Nanobody variants against a DUF4783 domain-containing protein

The target is a DUF4783 domain-containing protein from Lewinellaceae, possibly one domain of it. The site lies mostly on beta strands and mixes aromatic, aliphatic and charged side chains.

Target sequence: MKLMLFIYMALLGPLFPAADQAPVALDDVCRAIGGGDIDQLVAAMDAEVELSILDEEDVYSREEAKQALNGFFAKFSPTSFGKVHQGASKSDDAEYCIGTLSTKNGSFRVYVYVAKKNNGVVLQELRFDRG

Starting nanobody sequence: DVQLVESGGGLVQPGGSLRLSCAASGFTFSILLMGWFRQAPGKEREFIGAILVRRRTTFYAVSEKGRFTISRDNSKNTLYLQMNSLRPEDTAVYYCAALSYSVNDNDAFDYWGQGTLVTVSS

Here is the predicted structure of the unmutated complex.
């Protein structure tokens, strides 16, 4: 598995810039929420993520989080995401975003918590609340 | 009714310290975020920093240079702002604010205190 990954990276190196996987930023995570891009959200996740959907909260693997998000977005298809507030913590190497997710079947308060890692961020907590 | 009440403001000399408190009461629902803002005369309200209530993670405005520390006492539902090495430019009304999980309106922060005045002068 690891050897095959190195082979792919080596084969693509000369034809593509070294930065074809730009670091994930908090804004990229927020944009993915607004677009319902579950693959991008899962790709941004830490190995485990704290996910709360309408008061159902647990610590999920990426695969478990993918399944939960598929179920949620199937019922509440996103149309847009509007940021309400965001902040950065230098001491904790963390950022957060709070906003409103609009869907055809309701609006949700969304809270996004990311940790800074490897010149980007990893998604560690995601919450969807109706109130 | 939901209330945020700031206290601890006053007159302090340059280089001094103050600790502001914000007592939260009347919340029948979970608070997501509590924060501090300030507004100097003739200026826009400025974000200082906030704490995520559940995670207890503190966040500060990009312009903040480490003189201020935010903390919270969960047992008393009280937010604090420790201000050190105060300068005349820190003279402002300091406001406590809270954001709930509820999506009841369009505002960034749903609840605001009345403010407490901090004056830094010789």
């Amino acid at each position: 598995m690891k050897l095959m990954l190195f082979i792919y990276m080596a084969l693509l190196g000369p034809l593509f810039p070294a930065a074809d996987q730009a670091p994930v930023a908090l804004d990229d995570v927020c944009r993915a929420i607004g677009g319902g891009d579950i693959d991008q959200l899962v790709a941004a996740m830490d190995a485990e993520v704290e996910l709360s959907i309408l008061d159902e909260e647990d610590v999920y693997s990426r695969e478990e989080a993918k399944q939960a998000l598929n179920g949620f977005f199937a019922k509440f298809s996103p149309t847009s995401f509007g940021k309400v507030h965001q902040g950065a913590s230098k001491s904790d190497d963390a950022e957060y975003c709070i906003g409103t997710l609009s869907t055809k079947n309701g609006s949700f308060r969304v809270y996004v918590y990311v940790a800074k890692k490897n010149n980007g961020v990893v998604l560690q907590e995601l919450r969807f609340d109706r109130g | 009714d939901v209330q945020l009440v700031e206290s601890g403001g006053g007159l302090v000399q340059p280089g001094g310290s103050l600790r502001l408190s914000c007592a939260a009461s009347g919340f029948t629902f979970s608070i997501l975020l509590m924060g501090w803002f300030r507004q100097a005369p003739g200026k826009e309200r400025e974000f200082i920093g906030a704490i995520l209530v559940r995670r207890r993670t503190t966040f500060y405005a990009v312009s903040e240079k480490g003189r201020f520390t935010i903390s919270r006492d969960n047992s008393k539902n009280t937010l604090y702002l420790q201000m050190n090495s105060l300068r005349p430019e820190d003279t402002a009304v300091y406001y406590c604010a809270a954001l709930s999980y509820s999506v009841n309106d369009n505002d960034a922060f749903d609840y605001w205190g009345q403010g407490t005045l901090v004056t830094v002068s010789s």

All structures and outcomes here are computed predictions, not binding measurements. Residues are numbered sequentially along each chain, not by an antibody scheme. Each mutation is made in the binder, on the best design so far, and is carried forward only where stated.

1. Q: What does p.Val103Ile do in CDR3, where valine rests against target Arg109? A: Predicted binding is essentially unchanged. Isoleucine also reaches target Phe108, while binder Phe59 loses contact with target Ala94, so gain and loss may cancel.

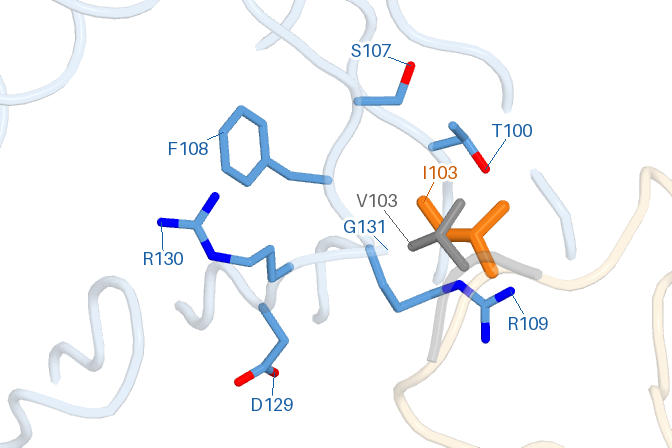
p.Val103Ile, with the old side chain gray, the new one orange, and target residues, including Phe108 and Arg109, blue. Only one of the repeated predictions is pictured each time, with dashes for its possible hydrogen bonds; the discussion ignores those that don't recur across predictions.

2. Q: Binder Asp105, in CDR3, has no stable target contact; how does p.Asp105Ser fare? A: Predicted binding is improved, and the mutation is carried forward. Serine grazes target Arg109 and Gly131. A small, neutral residue may let the loop settle nearer the target.

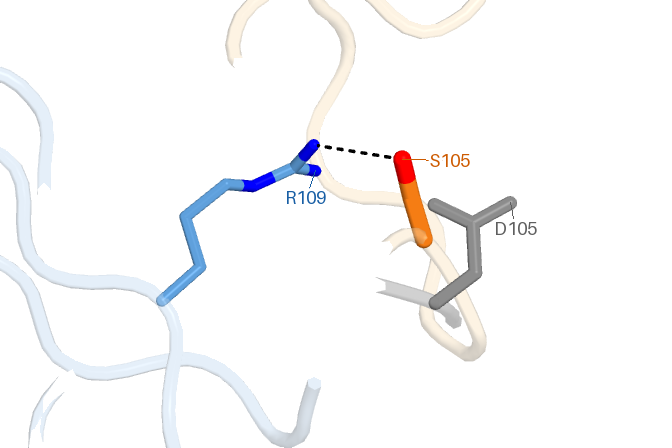
p.Asp105Ser near target Arg109, with the old binder overlaid on the new pose.

3. Q: What follows from p.Arg54Ser in CDR2, where arginine forms salt bridges with target Glu50 and Glu125? A: The variant is a poorer predicted binder. Serine holds no lasting contact, probably because it lacks the reach and charge to pair with these glutamates.

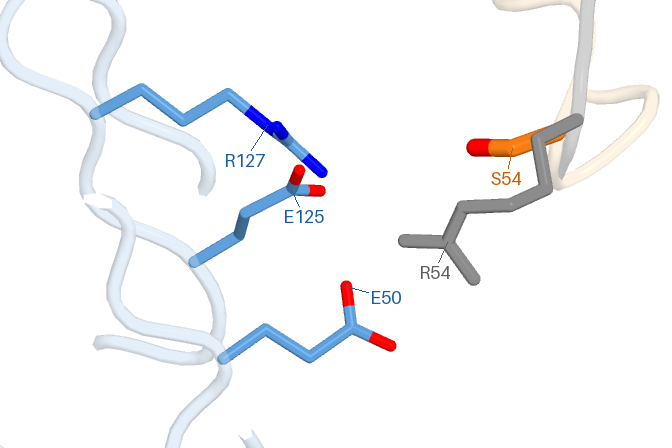
p.Arg54Ser with target Glu50, Glu125 and Arg127.

4. Q: Binder Thr57, in CDR2, only brushes target Ser89, Ala94 and Tyr113; what does p.Thr57Ile change? A: Predicted binding is much stronger, and this becomes the best design so far. Isoleucine lies against target Asp92, Ala94 and Tyr113, although binder Phe59 loses contact with that tyrosine. The larger nonpolar side chain probably fills the space better.

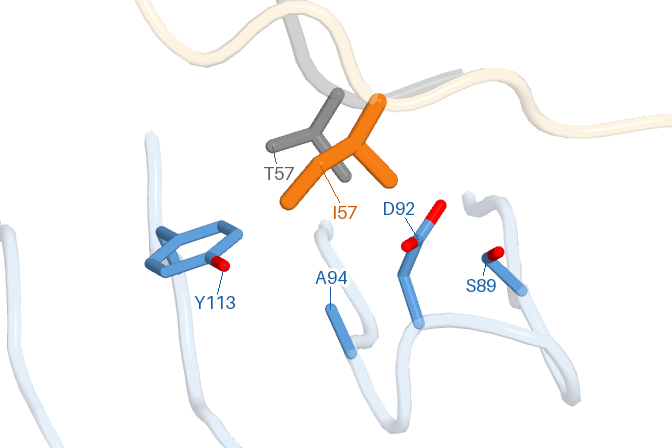
p.Thr57Ile with target Ser89, Asp92, Ala94 and Tyr113.

5. Q: What happens with p.Leu32Phe in CDR1, where leucine sits against target Tyr111? A: Predicted binding is sharply reduced. Phenylalanine touches target Tyr111 and Arg127, but binder Val103 loses its backbone hydrogen bond to target Arg109. The ring's bulk may disturb CDR3.

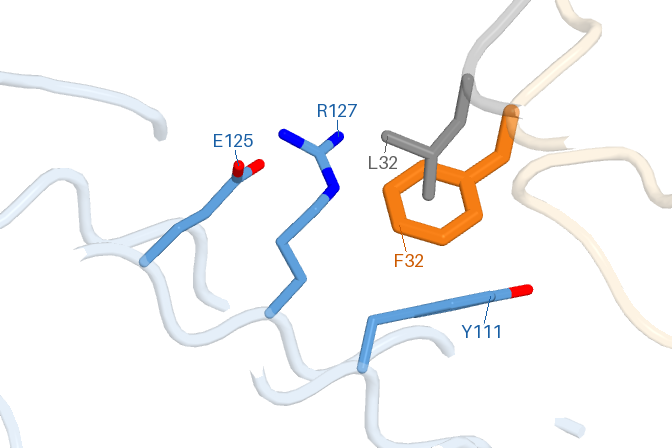
p.Leu32Phe with target Tyr111, Glu125 and Arg127.

6. Q: Binder Ser105 lightly contacts target Arg109, Arg130 and Gly131; what does the reversal p.Ser105Asp do? A: It is predicted to destabilize the complex. Aspartate has no stable contact. Binder Val103 and Asp107 lose backbone hydrogen bonds to target Arg109, though binder Ser102 gains one and Val103 reaches target Gly131. Serine again seems to seat CDR3 better.

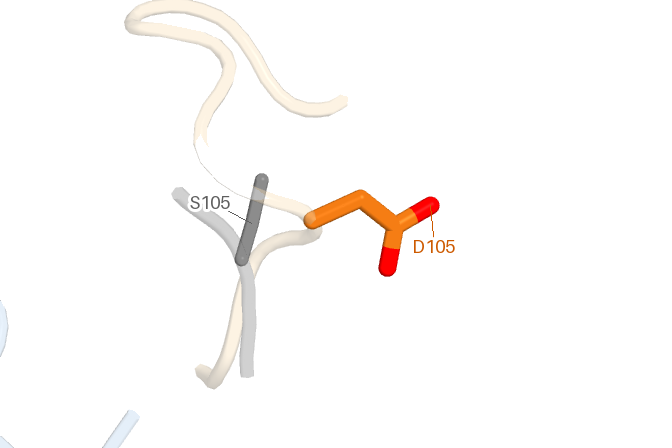
p.Ser105Asp, with the old binder overlaid on the new pose.

7. Q: How does p.Ala108Thr fare in CDR3, where alanine nestles against target His85 and Ile98? A: Predicted binding is weaker. Threonine keeps only the His85 contact, and binder Asp107 loses its backbone hydrogen bond to target Arg109, although binder Phe59 regains target Tyr113. The branched side chain may be too large here.

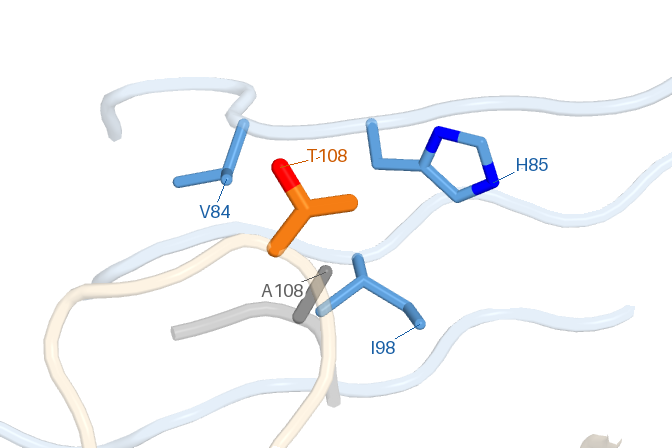
p.Ala108Thr with target Val84, His85 and Ile98.

8. Q: Binder Ala50, in CDR2, just reaches target Tyr96; what comes of p.Ala50Tyr? A: This variant is a far poorer predicted binder. Tyrosine contacts target His85 and Tyr96 and hydrogen-bonds to the latter, but the binder shifts, and its Phe59 loses target Gly87, Ala94 and Glu95. Making room for the ring apparently costs more than its contacts return.

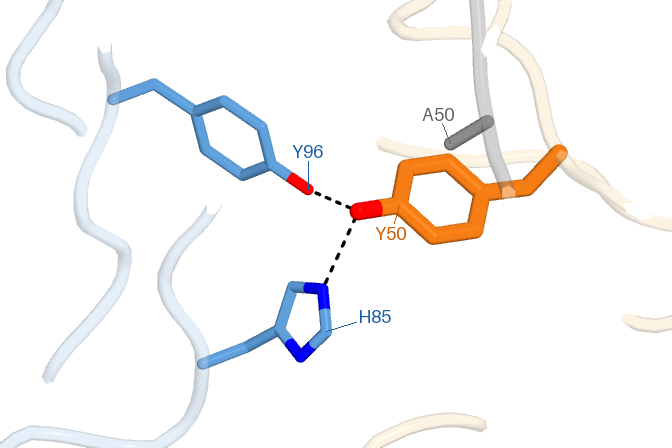
p.Ala50Tyr with target His85 and Tyr96.

9. Q: What is the effect of p.Ile57His, where isoleucine lies against target Asp92, Ala94 and Tyr113? A: Predicted binding is reduced. Histidine hydrogen-bonds to target Tyr113, which binder Phe59 also touches again, but isoleucine's packing is gone. As with threonine, a more polar residue seems to fit less well.

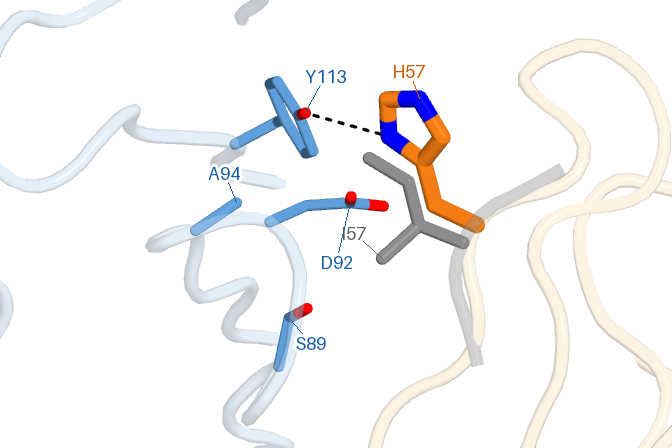
p.Ile57His with target Ser89, Asp92, Ala94 and Tyr113.

10. Q: Binder Leu99, in CDR3, presses against target Ile98 and Arg109; what does p.Leu99Gln do? A: It gives a poorer predicted binder. Glutamine only skims both residues. Its amide is probably a poor match for isoleucine and the hydrocarbon part of arginine.

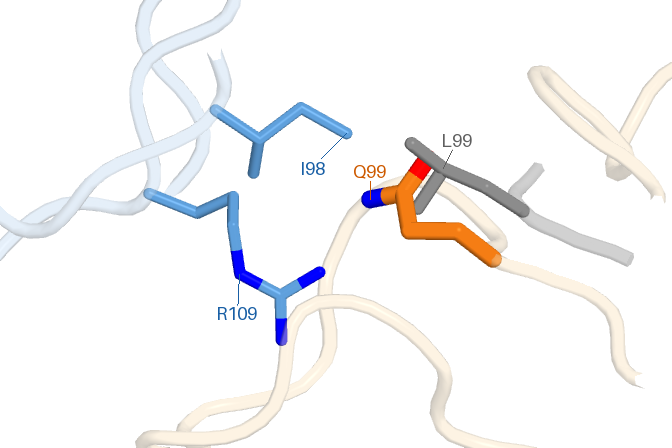
p.Leu99Gln with target Ile98 and Arg109.

11. Q: What about p.Asn106Glu in CDR3, where asparagine rests on target Gly131? A: Predicted binding is weaker. Glutamate instead brushes target Val84 and Thr100, and binder Asp107 loses its backbone hydrogen bond to target Arg109. The added length or charge may displace the loop.

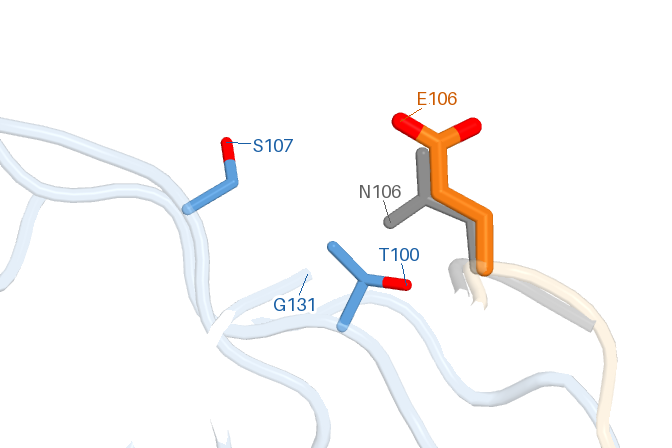
p.Asn106Glu with target Thr100, Ser107 and Gly131.

12. Q: Binder Arg55, in CDR2, forms salt bridges with target Glu50 and Glu125 and leans on target Tyr113; how does p.Arg55Leu fare? A: Predicted binding is greatly reduced. The binder cannot be placed with confidence, so its contacts are uncertain. Loss of the charge pairing is a plausible cause.

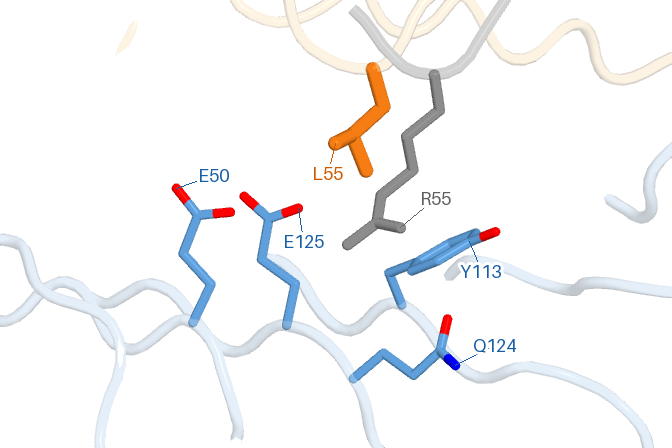
p.Arg55Leu with target Glu50, Tyr113 and Glu125.

13. Q: What does p.Phe109Pro do in CDR3, where the ring meets target His85? A: It is predicted to destabilize the complex severely. Proline makes no lasting contact, binder Ala108 loses target His85, and binder Asp107 loses its backbone hydrogen bond to target Arg109. Both the missing aromatic ring and proline's constrained backbone may contribute.

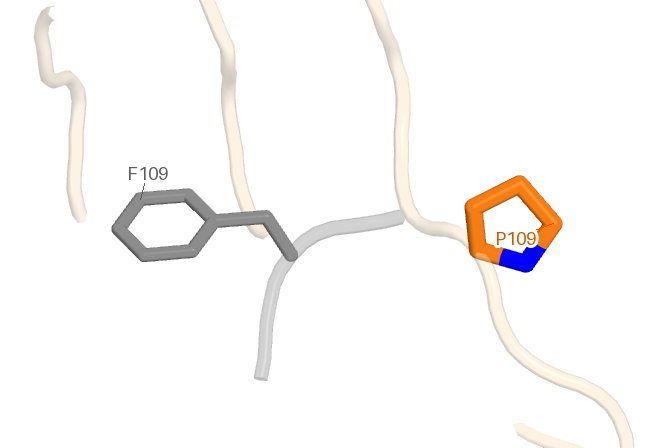
p.Phe109Pro, with the old binder overlaid on the new pose.

14. Q: What follows from p.Arg55Phe, replacing the arginine that engages target Glu50, Glu125 and Tyr113? A: Predicted binding is far weaker. No reliable arrangement of the complex emerges, so new contacts cannot be read. An aromatic ring presumably cannot stand in for the salt bridges.

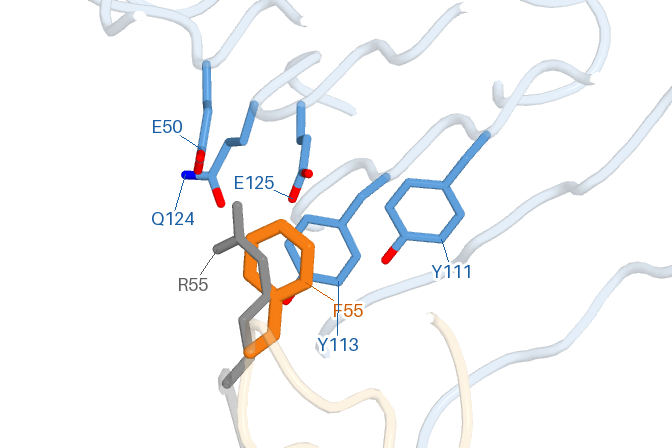
p.Arg55Phe with target Glu50, Tyr111, Tyr113 and Glu125.

15. Q: Binder Arg54 pairs with target Glu50 and Glu125; what happens with p.Arg54Leu? A: The result is a much poorer predicted binder. Leucine, like serine, finds no stable partner, which suggests a need for positive charge. The contacts do not explain why this drop is larger.

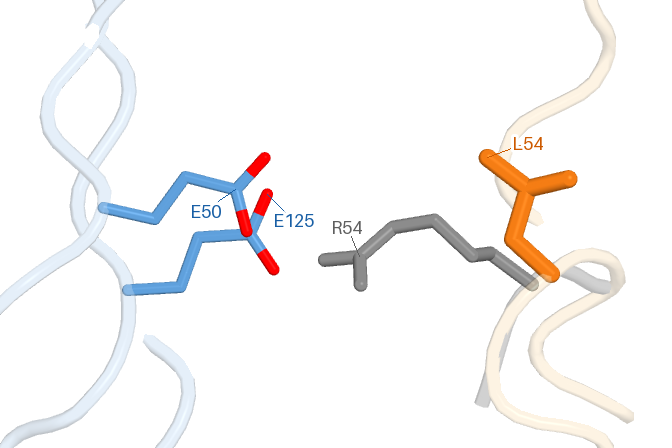
p.Arg54Leu with target Glu50 and Glu125.

16. Q: How does p.Ala108Val fare, where alanine contacts target His85 and Ile98? A: Predicted binding is reduced. Valine touches target Val84 and His85 but not Ile98, and binder Asp107 loses its backbone hydrogen bond to target Arg109. The resemblance to threonine points to size or branching rather than polarity.

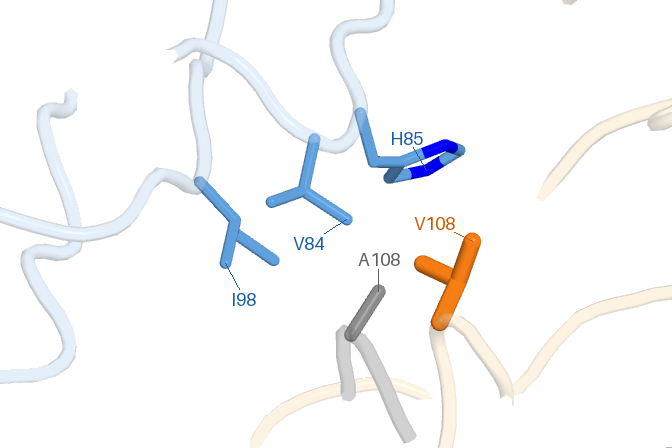
p.Ala108Val with target Val84, His85 and Ile98.

17. Q: Binder Ser100, in CDR3, grazes target Arg109; what does p.Ser100Ala do? A: The variant is a better predicted binder, and the mutation is carried forward. Alanine makes the same faint contact, so the contacts do not explain the gain.

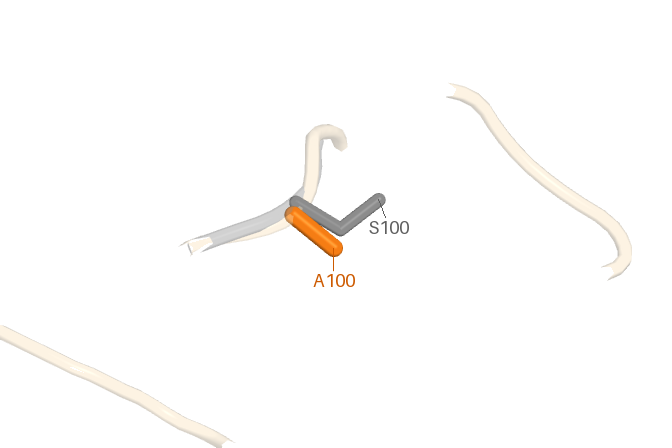
Close-up of p.Ser100Ala.

18. Q: What is the effect of p.Arg55Asp, where arginine pairs with target Glu50 and Glu125 and touches target Tyr113? A: Predicted binding is much weaker. Aspartate holds no stable contact. Binder Arg54 loses its salt bridge to target Glu125, and binder Leu52 and Ile57 lose target Tyr111 and Tyr113, respectively. Repulsion from the glutamates probably compounds the loss of arginine.

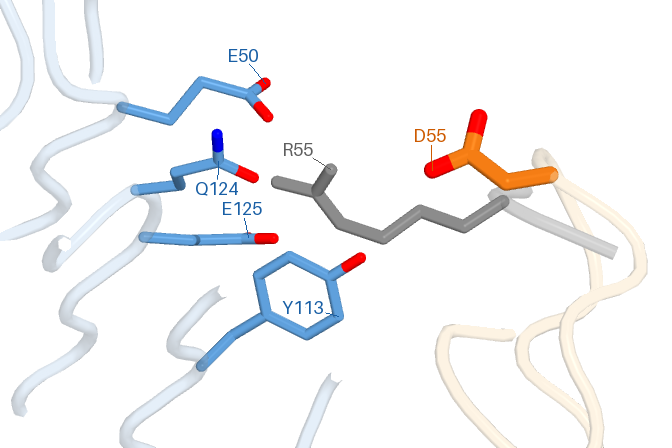
p.Arg55Asp with target Glu50, Tyr113 and Glu125.

The best design overall is variant 17, which carries p.Thr57Ile + p.Ser100Ala + p.Asp105Ser. It is a far better predicted binder than the starting nanobody, and its interface is modelled with confidence.

Final sequence: DVQLVESGGGLVQPGGSLRLSCAASGFTFSILLMGWFRQAPGKEREFIGAILVRRRITFYAVSEKGRFTISRDNSKNTLYLQMNSLRPEDTAVYYCAALAYSVNSNDAFDYWGQGTLVTVSS

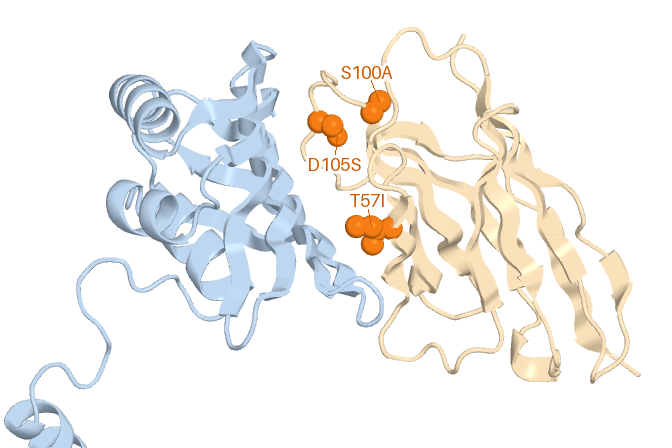
The whole final complex, target pale blue and binder pale orange, with the side chains that differ from the start as orange spheres.

Against this target, the predictions favor arginine at binder positions 54 and 55, facing target Glu50 and Glu125. They also favor nonpolar side chains of fitting size: binder Ile57 against target Asp92 and Tyr113, binder Leu32 against target Tyr111, binder Leu99 against target Ile98 and Arg109, and binder Phe109 against target His85. Binder Phe59 covers a broad patch around target Gly87 and Tyr96, though no variant tests it.

In the binder's CDR3, the predictions favor small residues (Ala100, Ser105 and Ala108), along with Asn106. Several poorer variants lose the backbone hydrogen bond from binder Val103 or Asp107 to target Arg109, so these bonds appear worth preserving.

The predictions disfavor replacing either arginine with a neutral residue, placing acidic residues at binder positions 55, 105 or 106, polar ones at 57 or 99, proline at 109, and extra bulk at 32, 50 or 108. A new contact is best judged together with what the rest of the interface loses.